The target is a carboxypeptidase regulatory-like domain-containing protein from Pirellulaceae.

Target sequence: MTGVVTKDGEPLGSVMVFFMPDPEKGNDGSMSRATTDSEGRYSLVFTGDGSTPGAVVGWHCVTVEDIASENFRGAGRPPEPRVGGVYMDPSHTPLKVEVVDGEQTIDLEVVGK

Starting antibody Fv, numbered sequentially along each chain: VH: QVQLVQSGAEVKKPGSSVKVSCKASGGIFLRLKLSWVRQAPGQGLEWMGWISPFGGFTNYAQKFQGRVIITADESSNTAYMELNSLKSEDTAVYYCAKINRDLDDDGYLSLFSGLDIWGQGTMVTVSS VL: DIVLTQTPLSLPVSLGDQASISCRSSQSLDDGYLYGSLHWYLQKPGQSPKLLIYKVSNRFSGVPDRFSGSGSGTDFTLKISRVEAEDLGVYFCSQGVYYGPVTFGAGTKLELK

Predicted starting complex, target first:
């Protein structure tokens, strides 16, 4: 299960993505996670061993955390945050997606406000 | 409610290594950010380094660069701090601590929050 | 690295006194992304440090309102309006972004006269 994360139409690299099964939609399986590359691309693996591809079938709440500052090693100012705190809260994230059986691409859009 | 429980006290000889564990419960381990801080007897606090368990990103204080290794094990919800080439000056209580994640006025996660949850500490004594 | 200088190093008080502890940074913390990077901890004997004040002036959950923090630039202050016995211990100021580097002041011991 793969996709692209964008903000206002632009690829969003160096973000952490969690697909959290939505218990309000009857989904209580294992979480999946990924980071995005410089073109905003991600490929999910299950949490735990971090190597099994995919996500459970069903509805997920998706969280996005900006981690660009964590890899910053320059002498200057770290990158400014690009992702609002609502995207970090599983109860309030606007990103709700349904994972289906088979190969799937799910693109995620973060909006600036 | 995140809780951090550390491994027990250790007595080590100079030149050896120690590996202190910090098990997290009550939260999502991969979303935590953890620091290691030590305190020599009767002394102040000294930051050693930090880890983001997701992705394994670390940053170490310059004083410990080359001697400290901080790791995280997703399957056990446990972070580790290993200090090599021990000297008597490394006798201290070693703490793991969680970064407080707070929002700024614009609703973004702040880069600047203190350490809100601390482990109980692990006494490491280095003596011949 | 930023050096934090606390004064005084020892502060003898009577219960009910007002107490004031200074933390001075070697560099200004008025830069936008460094603003609010100063925190205060209390460590009682035999205990782990506890967060009191974060981001200059925000009381952490459960901290009594007799504690207040203030300051800007290079000069920061922790005040206790009426010292109680449970307030005795060593106070540390701290500075840094969460991924480091992080520095601490040398500490101020609040103790009975």
């Amino acid at each position: 299960m793969t996709g692209v994360v964008t903000k206002d139409g632009e690829p969003l690299g160096s973000v952490m993505v969690f697909f959290m099964p939505d218990p309000e939609k009857g989904n209580d399986g294992s979480m999946s996670r990924a980071t995005t590359d410089s073109e905003g691309r991600y490929s999910l693996v299950f949490t735990g061993d971090g190597s099994t591809p995919g996500a459970v079938v069903g509805w997920h709440c998706v969280t996005v955390e900006d981690i660009a500052s964590e890899n910053f090693r320059g002498a200057g100012r770290p990158p400014e945050p690009r992702v609002g705190g609502v995207y970090m809260d599983p109860s309030h994230t606007p990103l709700k997606v349904e994972v289906v059986d088979g190969e799937q691409t799910i693109d995620l859009e973060v909006v600036g406000k | 409610q995140v809780q951090l429980v550390q491994s027990g006290a250790e007595v080590k000889k100079p030149g050896s290594s120690v590996k202190v564990s910090c098990k997290a419960s009550g939260g999502i381990f991969l979303r935590l950010k953890l620091s290691w801080v030590r305190q020599a007897p009767g002394q102040g606090l000294e930051w050693m380094g930090w880890i983001s368990p997701f992705g394994g990103f670390t940053n170490y204080a310059q004083k410990f660069q080359g001697r400290v290794i901080i790791t995280a094990d997703e399957s056990s919800n446990t972070a580790y701090m290993e200090l090599n080439s021990l000297k008597s000056e490394d006798t201290a209580v070693y703490y793991c601590a969680k970064i407080n994640r707070d929002l700024d006025d614009d609703g973004y996660l702040s880069l600047f929050s203190g350490l809100d949850i601390w482990g109980q500490g692990t006494m490491v004594t280095v003596s011949s | 690295d930023i050096v934090l200088t606390q004064t005084p190093l020892s502060l003898p008080v009577s219960l009910g006194d007002q107490a004031s502890i200074s933390c001075r940074s070697s560099q200004s913390l008025d830069d936008g992304y460094l603003y609010g990077s100063l925190h205060w901890y209390l460590q009682k004997p035999g205990q782990s440090p506890k967060l009191l004040i974060y981001k200059v002036s925000n009381r952490f959950s459960g901290v009594p309102d007799r504690f207040s923090g203030s300051g800007s630039g290079t000069d920061f202050t922790l005040k206790i309006s009426r010292v109680e016995a449970e307030d005795l211990g060593v106070y540390f100021c701290s500075q840094g972004v969460y991924y480091g580097p992080v520095t601490f002041g040398a500490g101020t011991k609040l103790e009975l006269k």

All structures and changes in binding described here are computed predictions, not measurements.

## Round 1: H:N100H + L:Y35E

The prefixes H: and L: mark the antibody's heavy and light chains, and target residues have no prefix. Neither H:N100 in CDR-H3 nor L:Y35 in CDR-L1 touches the target consistently.

The pair is predicted to improve binding and becomes the running best. The new histidine and glutamate make no lasting contact either, so the contacts do not explain the gain.

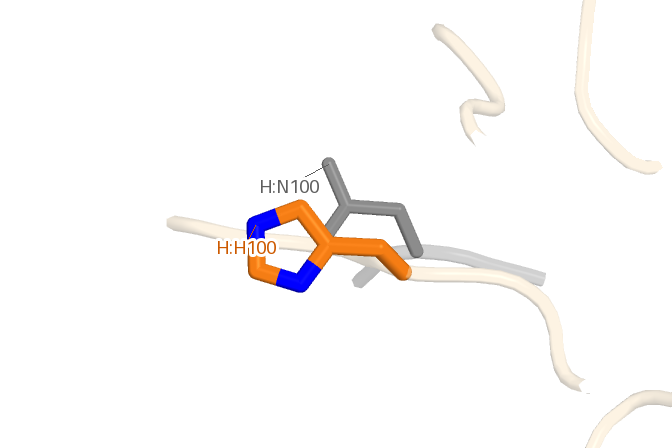
H:N100H, with the old side chain gray and the new one orange; target residues, blue in close-ups, are too distant to appear here. Dashes in these pictures mark polar contacts in a single prediction; the text counts only contacts that most of the models share.

## Round 2: H:I28W + H:F54M

H:I28 in CDR-H1 rests on F18 and M31, while H:F54 in CDR-H2 covers M16, R33, A34 and T35 on the target's strands.

The predicted effect is negative, and both changes are dropped. The bulky tryptophan lies against M20 and P90 instead, and the flexible methionine keeps M16 but otherwise turns to F18, E65 and E70. Contacts rearrange elsewhere too: H:R31 gains a salt bridge to E65, while H:Y108 leaves V83 and G84. Both replacements are hydrophobic, which suggests that shape matters here as well.

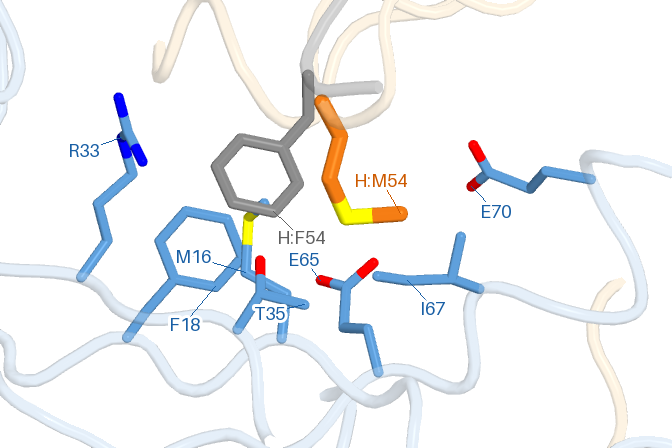
H:F54M among target residues including M16, F18, R33, E65 and E70.

## Round 3: L:G32R + L:Y33T

In CDR-L1, L:G32 grazes R77, and L:Y33 lies along the target loop at G76, R77 and P78.

The combination is predicted to be neutral, so the running best stands. The arginine puts a positive charge near R77, and the threonine only brushes G76 and R77. Both look unfavorable, and the contacts do not reveal why they are tolerated.

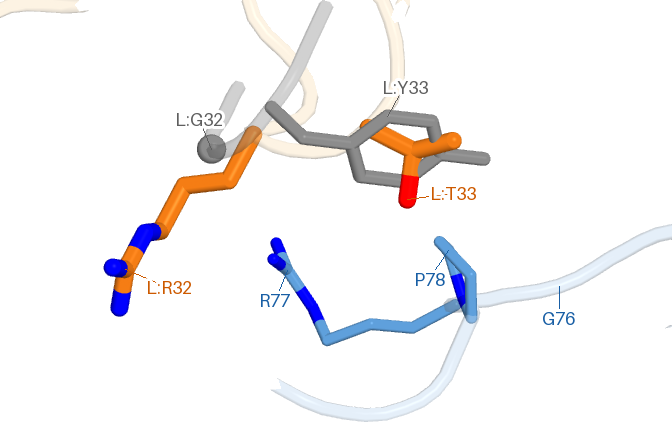
L:G32R + L:Y33T beside G76, R77 and P78.

## Round 4: H:Y108T + L:Y33Q

Two tyrosines give way to smaller polar residues. H:Y108 in CDR-H3 spans P81, V83, G84 and K113, and L:Y33 covers G76 through P78.

This variant underperforms in silico and is set aside. The threonine retains only K113, and the glutamine just reaches P78. Because the ring of L:Y33 is dispensable in round 3, the loss of packing by H:Y108 is the likelier cause.

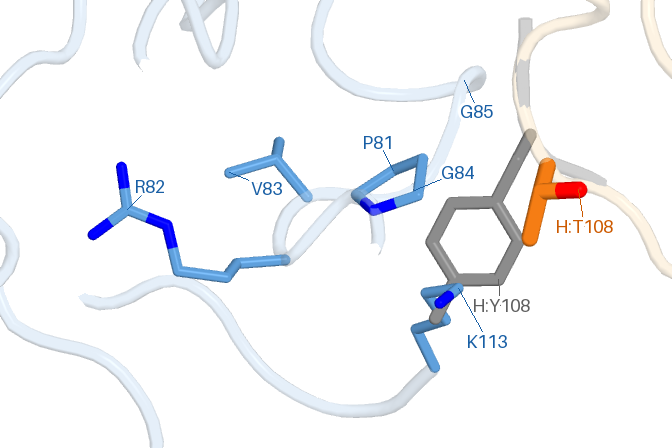
H:Y108T with the target's P81 to G85 segment and K113.

## Round 5: H:R31Y + H:L103F

H:R31 in CDR-H1 leans on F18 and hydrogen-bonds to the backbone of M88. H:L103 in CDR-H3 touches G85.

Together the changes are predicted to impair binding, and neither is kept. The phenylalanine adds contact with M88, but the tyrosine trades the arginine's contacts for a hydrogen bond to T63. H:I28 also loses F18, and L:Y99 loses P78. A rigid ring may be less able than a long, flexible side chain to lie across F18 and still reach the M88 backbone.

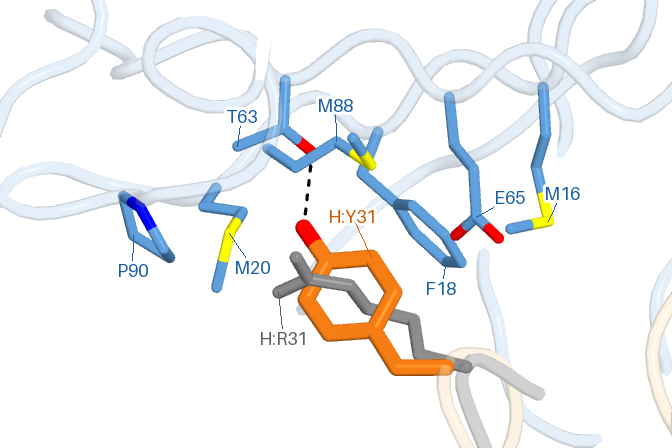
H:R31Y near target residues including F18, T63 and M88.

## Round 6: H:K33R + H:Y108I

H:K33 in CDR-H1 forms salt bridges with E65 and E70, and H:Y108 sits against P81, V83, G84 and K113.

The pair is predicted to be deleterious, leaving the running best unchanged. Arginine preserves both salt bridges, though it no longer nestles against E70, whereas isoleucine finds no stable contact. As in round 4, a short, branched side chain seems unable to replace the broad face of H:Y108.

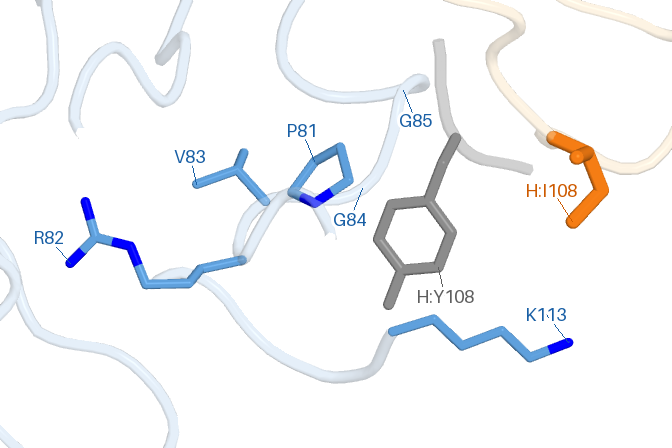
H:Y108I with target residues P81 to G85 and K113.

## Round 7: H:R31K + H:G55D

H:R31 contacts F18 and the M88 backbone, while H:G55 in CDR-H2 has no regular partner on the target.

The predicted effect is strongly positive, and both changes join the running best. Lysine keeps the arginine's contacts and adds a hydrogen bond to T63, and aspartate hydrogen-bonds to N71. Nearby, H:F57 gains packing against F72 and R73. E70 changes partners, gaining a salt bridge to H:R101 while losing the one to H:K33 and its contacts with H:W50 and H:S52.

The new hydrogen bonds and a closer fit along N71 to R73 plausibly account for the gain, although this round cannot divide the credit between the changes.

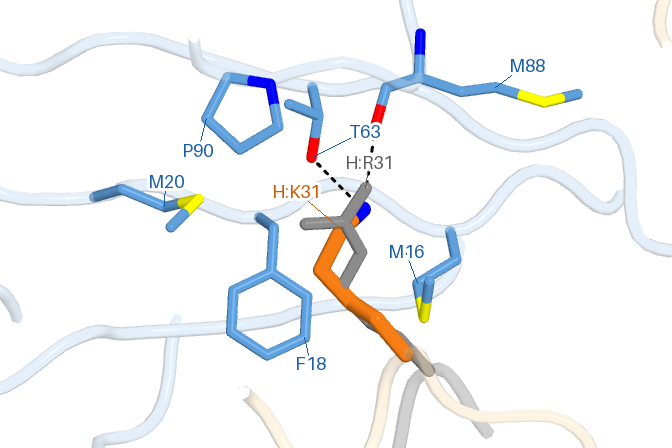
H:R31K among target residues including F18, M20, T63 and M88.

## Round 8: H:H100L + H:F112L

Both positions lie in CDR-H3, and neither original residue engages the target steadily.

The predicted effect is neutral, and the leucines are not adopted. They form no persistent contacts themselves. Elsewhere, H:K33 pairs with E70, H:R101 pairs with E65, and H:L109 meets E70. Extra salt bridges need not help, perhaps because charged groups must give up water to form them.

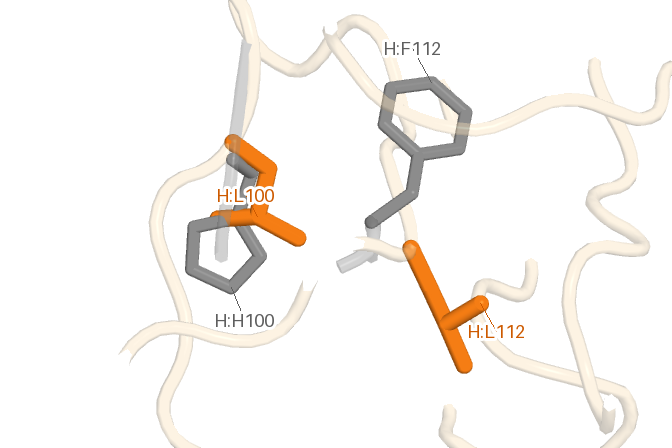
H:H100L + H:F112L, with no target residue near enough to be shown.

## Round 9: H:F54V + L:G32D

In the running best, H:F54 now rests on M16, R33 and I67. L:G32 makes only glancing contact with R77.

The variant is predicted to impair binding and is discarded. The aspartate forms a salt bridge with R77, but valine reaches only M16, and H:Y108 slips off P81. The lost packing probably outweighs any benefit from the new charge pair.

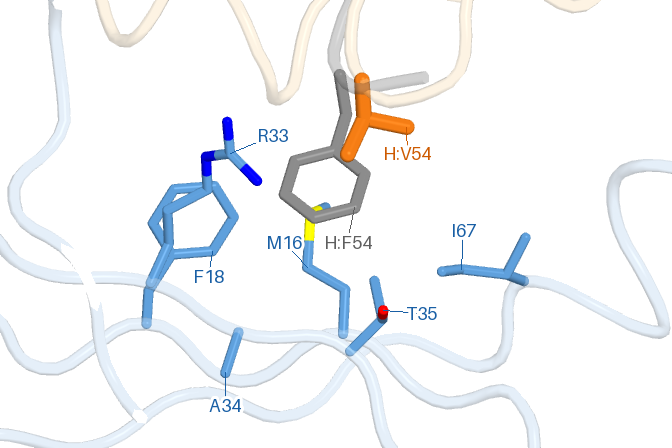
H:F54V facing target residues including M16, R33 and I67.

## Round 10: H:G107N + L:Y33N

H:G107 in CDR-H3 makes a backbone-to-backbone hydrogen bond with G85. L:Y33 lies against G76 and R77 and hydrogen-bonds to the G76 backbone.

The design underperforms the running best in silico and goes no further. L:N33 keeps the G76 hydrogen bond and the R77 contact, but H:N107 disengages from the target. H:L109 loses M88, H:L111 loses P78, and L:Y99 loses its bond to G76. Glycine allows backbone shapes and close approaches that other residues often cannot, so replacing it may unsettle CDR-H3.

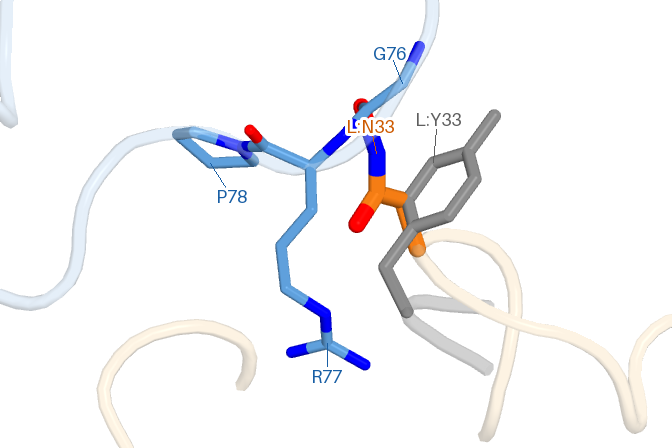
L:Y33N next to G76, R77 and P78.

## Round 11: H:I28F + L:Y98A

H:I28 fits against F18, M20 and M31. L:Y98 in CDR-L3 rests on E70 and hydrogen-bonds to the backbone of S69 and E70.

These changes are predicted to be deleterious and are not retained. Phenylalanine keeps the methionines but loses F18, and alanine has none of the tyrosine's contacts. Among other shifts, H:F54 leaves I67 and H:L111 leaves P78. Either change could be responsible, through a poorer fit on the hydrophobic patch or the removal of a ring and its hydroxyl.

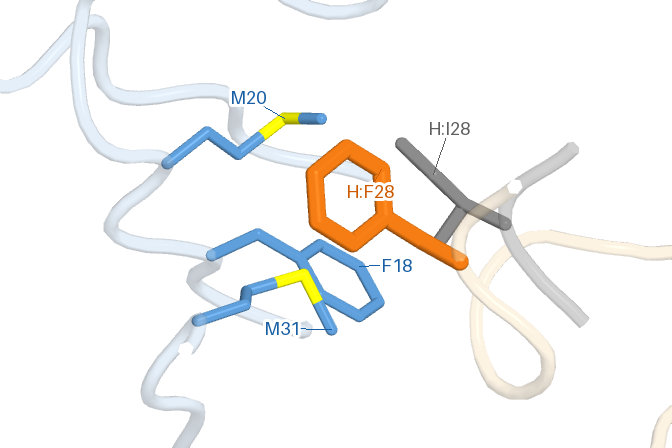
H:I28F alongside F18, M20 and M31.

## Round 12: H:F54V + H:D55Y

These CDR-H2 neighbors have different roles: H:F54 covers M16, R33 and I67, while H:D55 hydrogen-bonds to N71.

The predicted effect is strongly negative, so the running best stays. Valine touches M16 and R33 but misses I67. Tyrosine abandons N71 to lie against T35 and hydrogen-bond with it, and H:F57 moves from F72 and R73 to E70. The setback exceeds that of round 9, which also contains H:F54V, suggesting that replacing H:D55 carries its own cost.

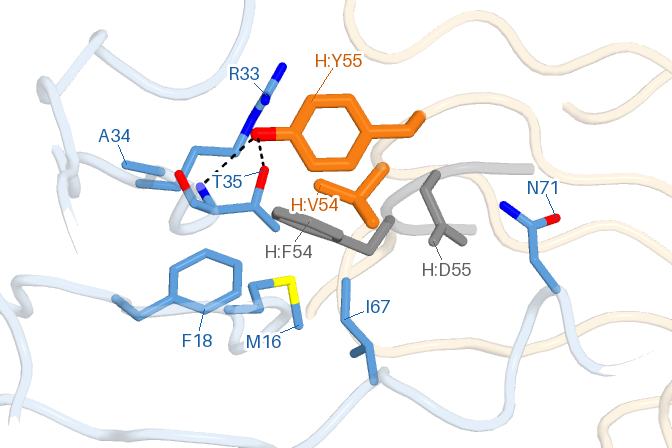
H:F54V + H:D55Y with target residues including M16, R33, T35, I67 and N71.

## Round 13: H:D55G + L:G36N

H:D55, the partner of N71, reverts to glycine. L:G36 in CDR-L1, which has no sustained target contact, becomes asparagine.

The pair is predicted to impair binding severely and is rejected. Neither new residue holds a target contact. E70 regains H:K33, H:W50 and H:S52, while H:F57 loses F72, H:F54 loses I67, and H:I28 loses F18. This partial reversal of round 7 occurs with H:K31 still present, which points to the aspartate as important, though L:G36N may contribute.

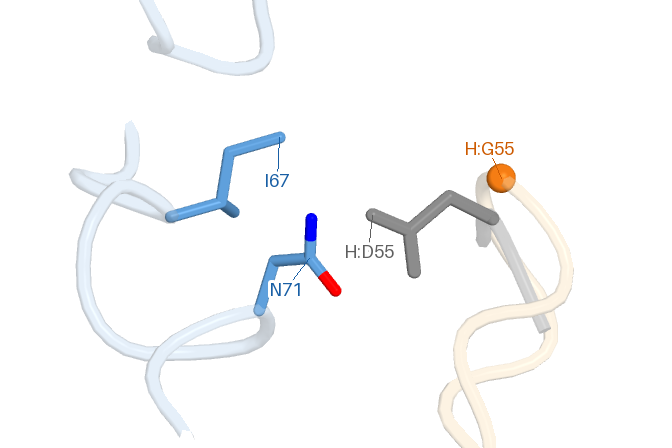
H:D55G near I67 and N71.

## Round 14: H:D55N + H:G107D

H:D55 hydrogen-bonds to N71, and the backbone of H:G107 bonds to that of G85.

The variant underperforms in silico and is not carried forward. The antibody shifts on the target, with the asparagine merely skimming I67 and E70. H:D107 forms a salt bridge to K113 in place of the G85 bond. Once again H:F57 loses F72 and H:L109 loses M88, echoing earlier changes at these positions and suggesting that both replacements disturb the fit.

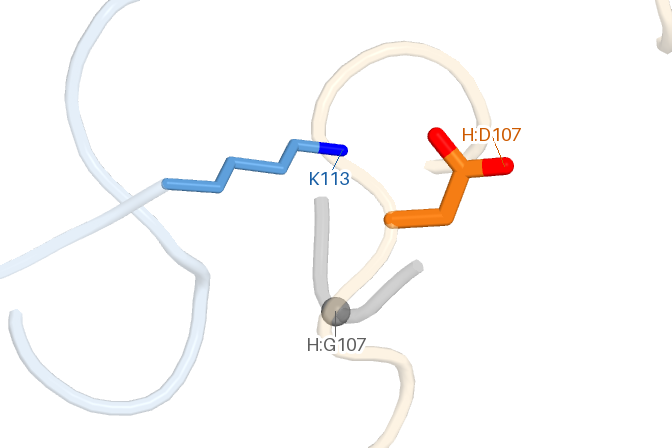
H:G107D beside K113.

## The resulting design

The overall best is the round 7 design, carrying H:R31K + H:G55D + H:N100H + L:Y35E. It far outperforms the starting antibody in silico, and its interface is modelled with confidence.

Final sequence: VH: QVQLVQSGAEVKKPGSSVKVSCKASGGIFLKLKLSWVRQAPGQGLEWMGWISPFDGFTNYAQKFQGRVIITADESSNTAYMELNSLKSEDTAVYYCAKIHRDLDDDGYLSLFSGLDIWGQGTMVTVSS VL: DIVLTQTPLSLPVSLGDQASISCRSSQSLDDGYLEGSLHWYLQKPGQSPKLLIYKVSNRFSGVPDRFSGSGSGTDFTLKISRVEAEDLGVYFCSQGVYYGPVTFGAGTKLELK

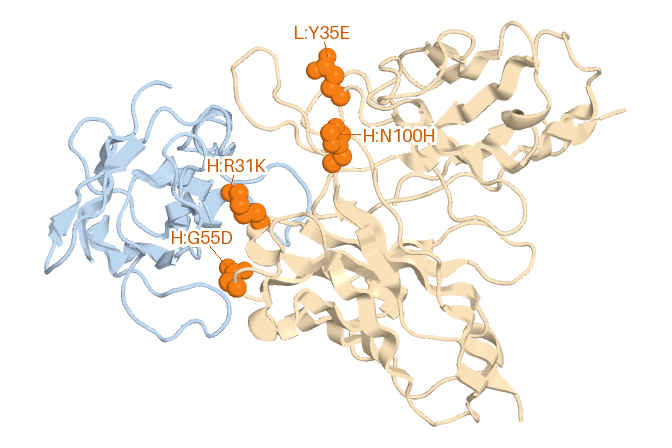
The whole final complex, with the target pale blue, the antibody pale orange and the side chains that differ from the start as orange spheres.

## What this target wants from a binder

Because every round pairs its changes, preferences at single positions are inferences. On the hydrophobic surface around M16, F18, M20 and M31, the predictions favor the particular shapes of H:I28 and H:F54. Beside them, a flexible hydrogen-bond donor, H:K31, crosses F18 to reach T63 and the M88 backbone.

Along N71 to R73, they favor a short acidic residue, H:D55, with the aromatic H:F57 nearby. Every variant that replaces this aspartate loses the H:F57 contact with F72 and is predicted to bind less well. Along P81 to G85, they favor glycine at H:G107 for backbone pairing and a broad ring at H:Y108. L:Y98 also appears worth keeping against S69 and E70, whereas L:Y33 seems more tolerant. H:H100 and L:E35 are favored as a pair, for reasons the contacts leave open.

The predictions argue against enlarging H:I28, placing a ring at H:K31, removing the rings of H:F54 or H:Y108, and replacing H:D55 or H:G107. They also discourage trading close packing or hydrogen bonds for charge pairs, since the variants that add salt bridges to R77 or K113 still underperform in silico.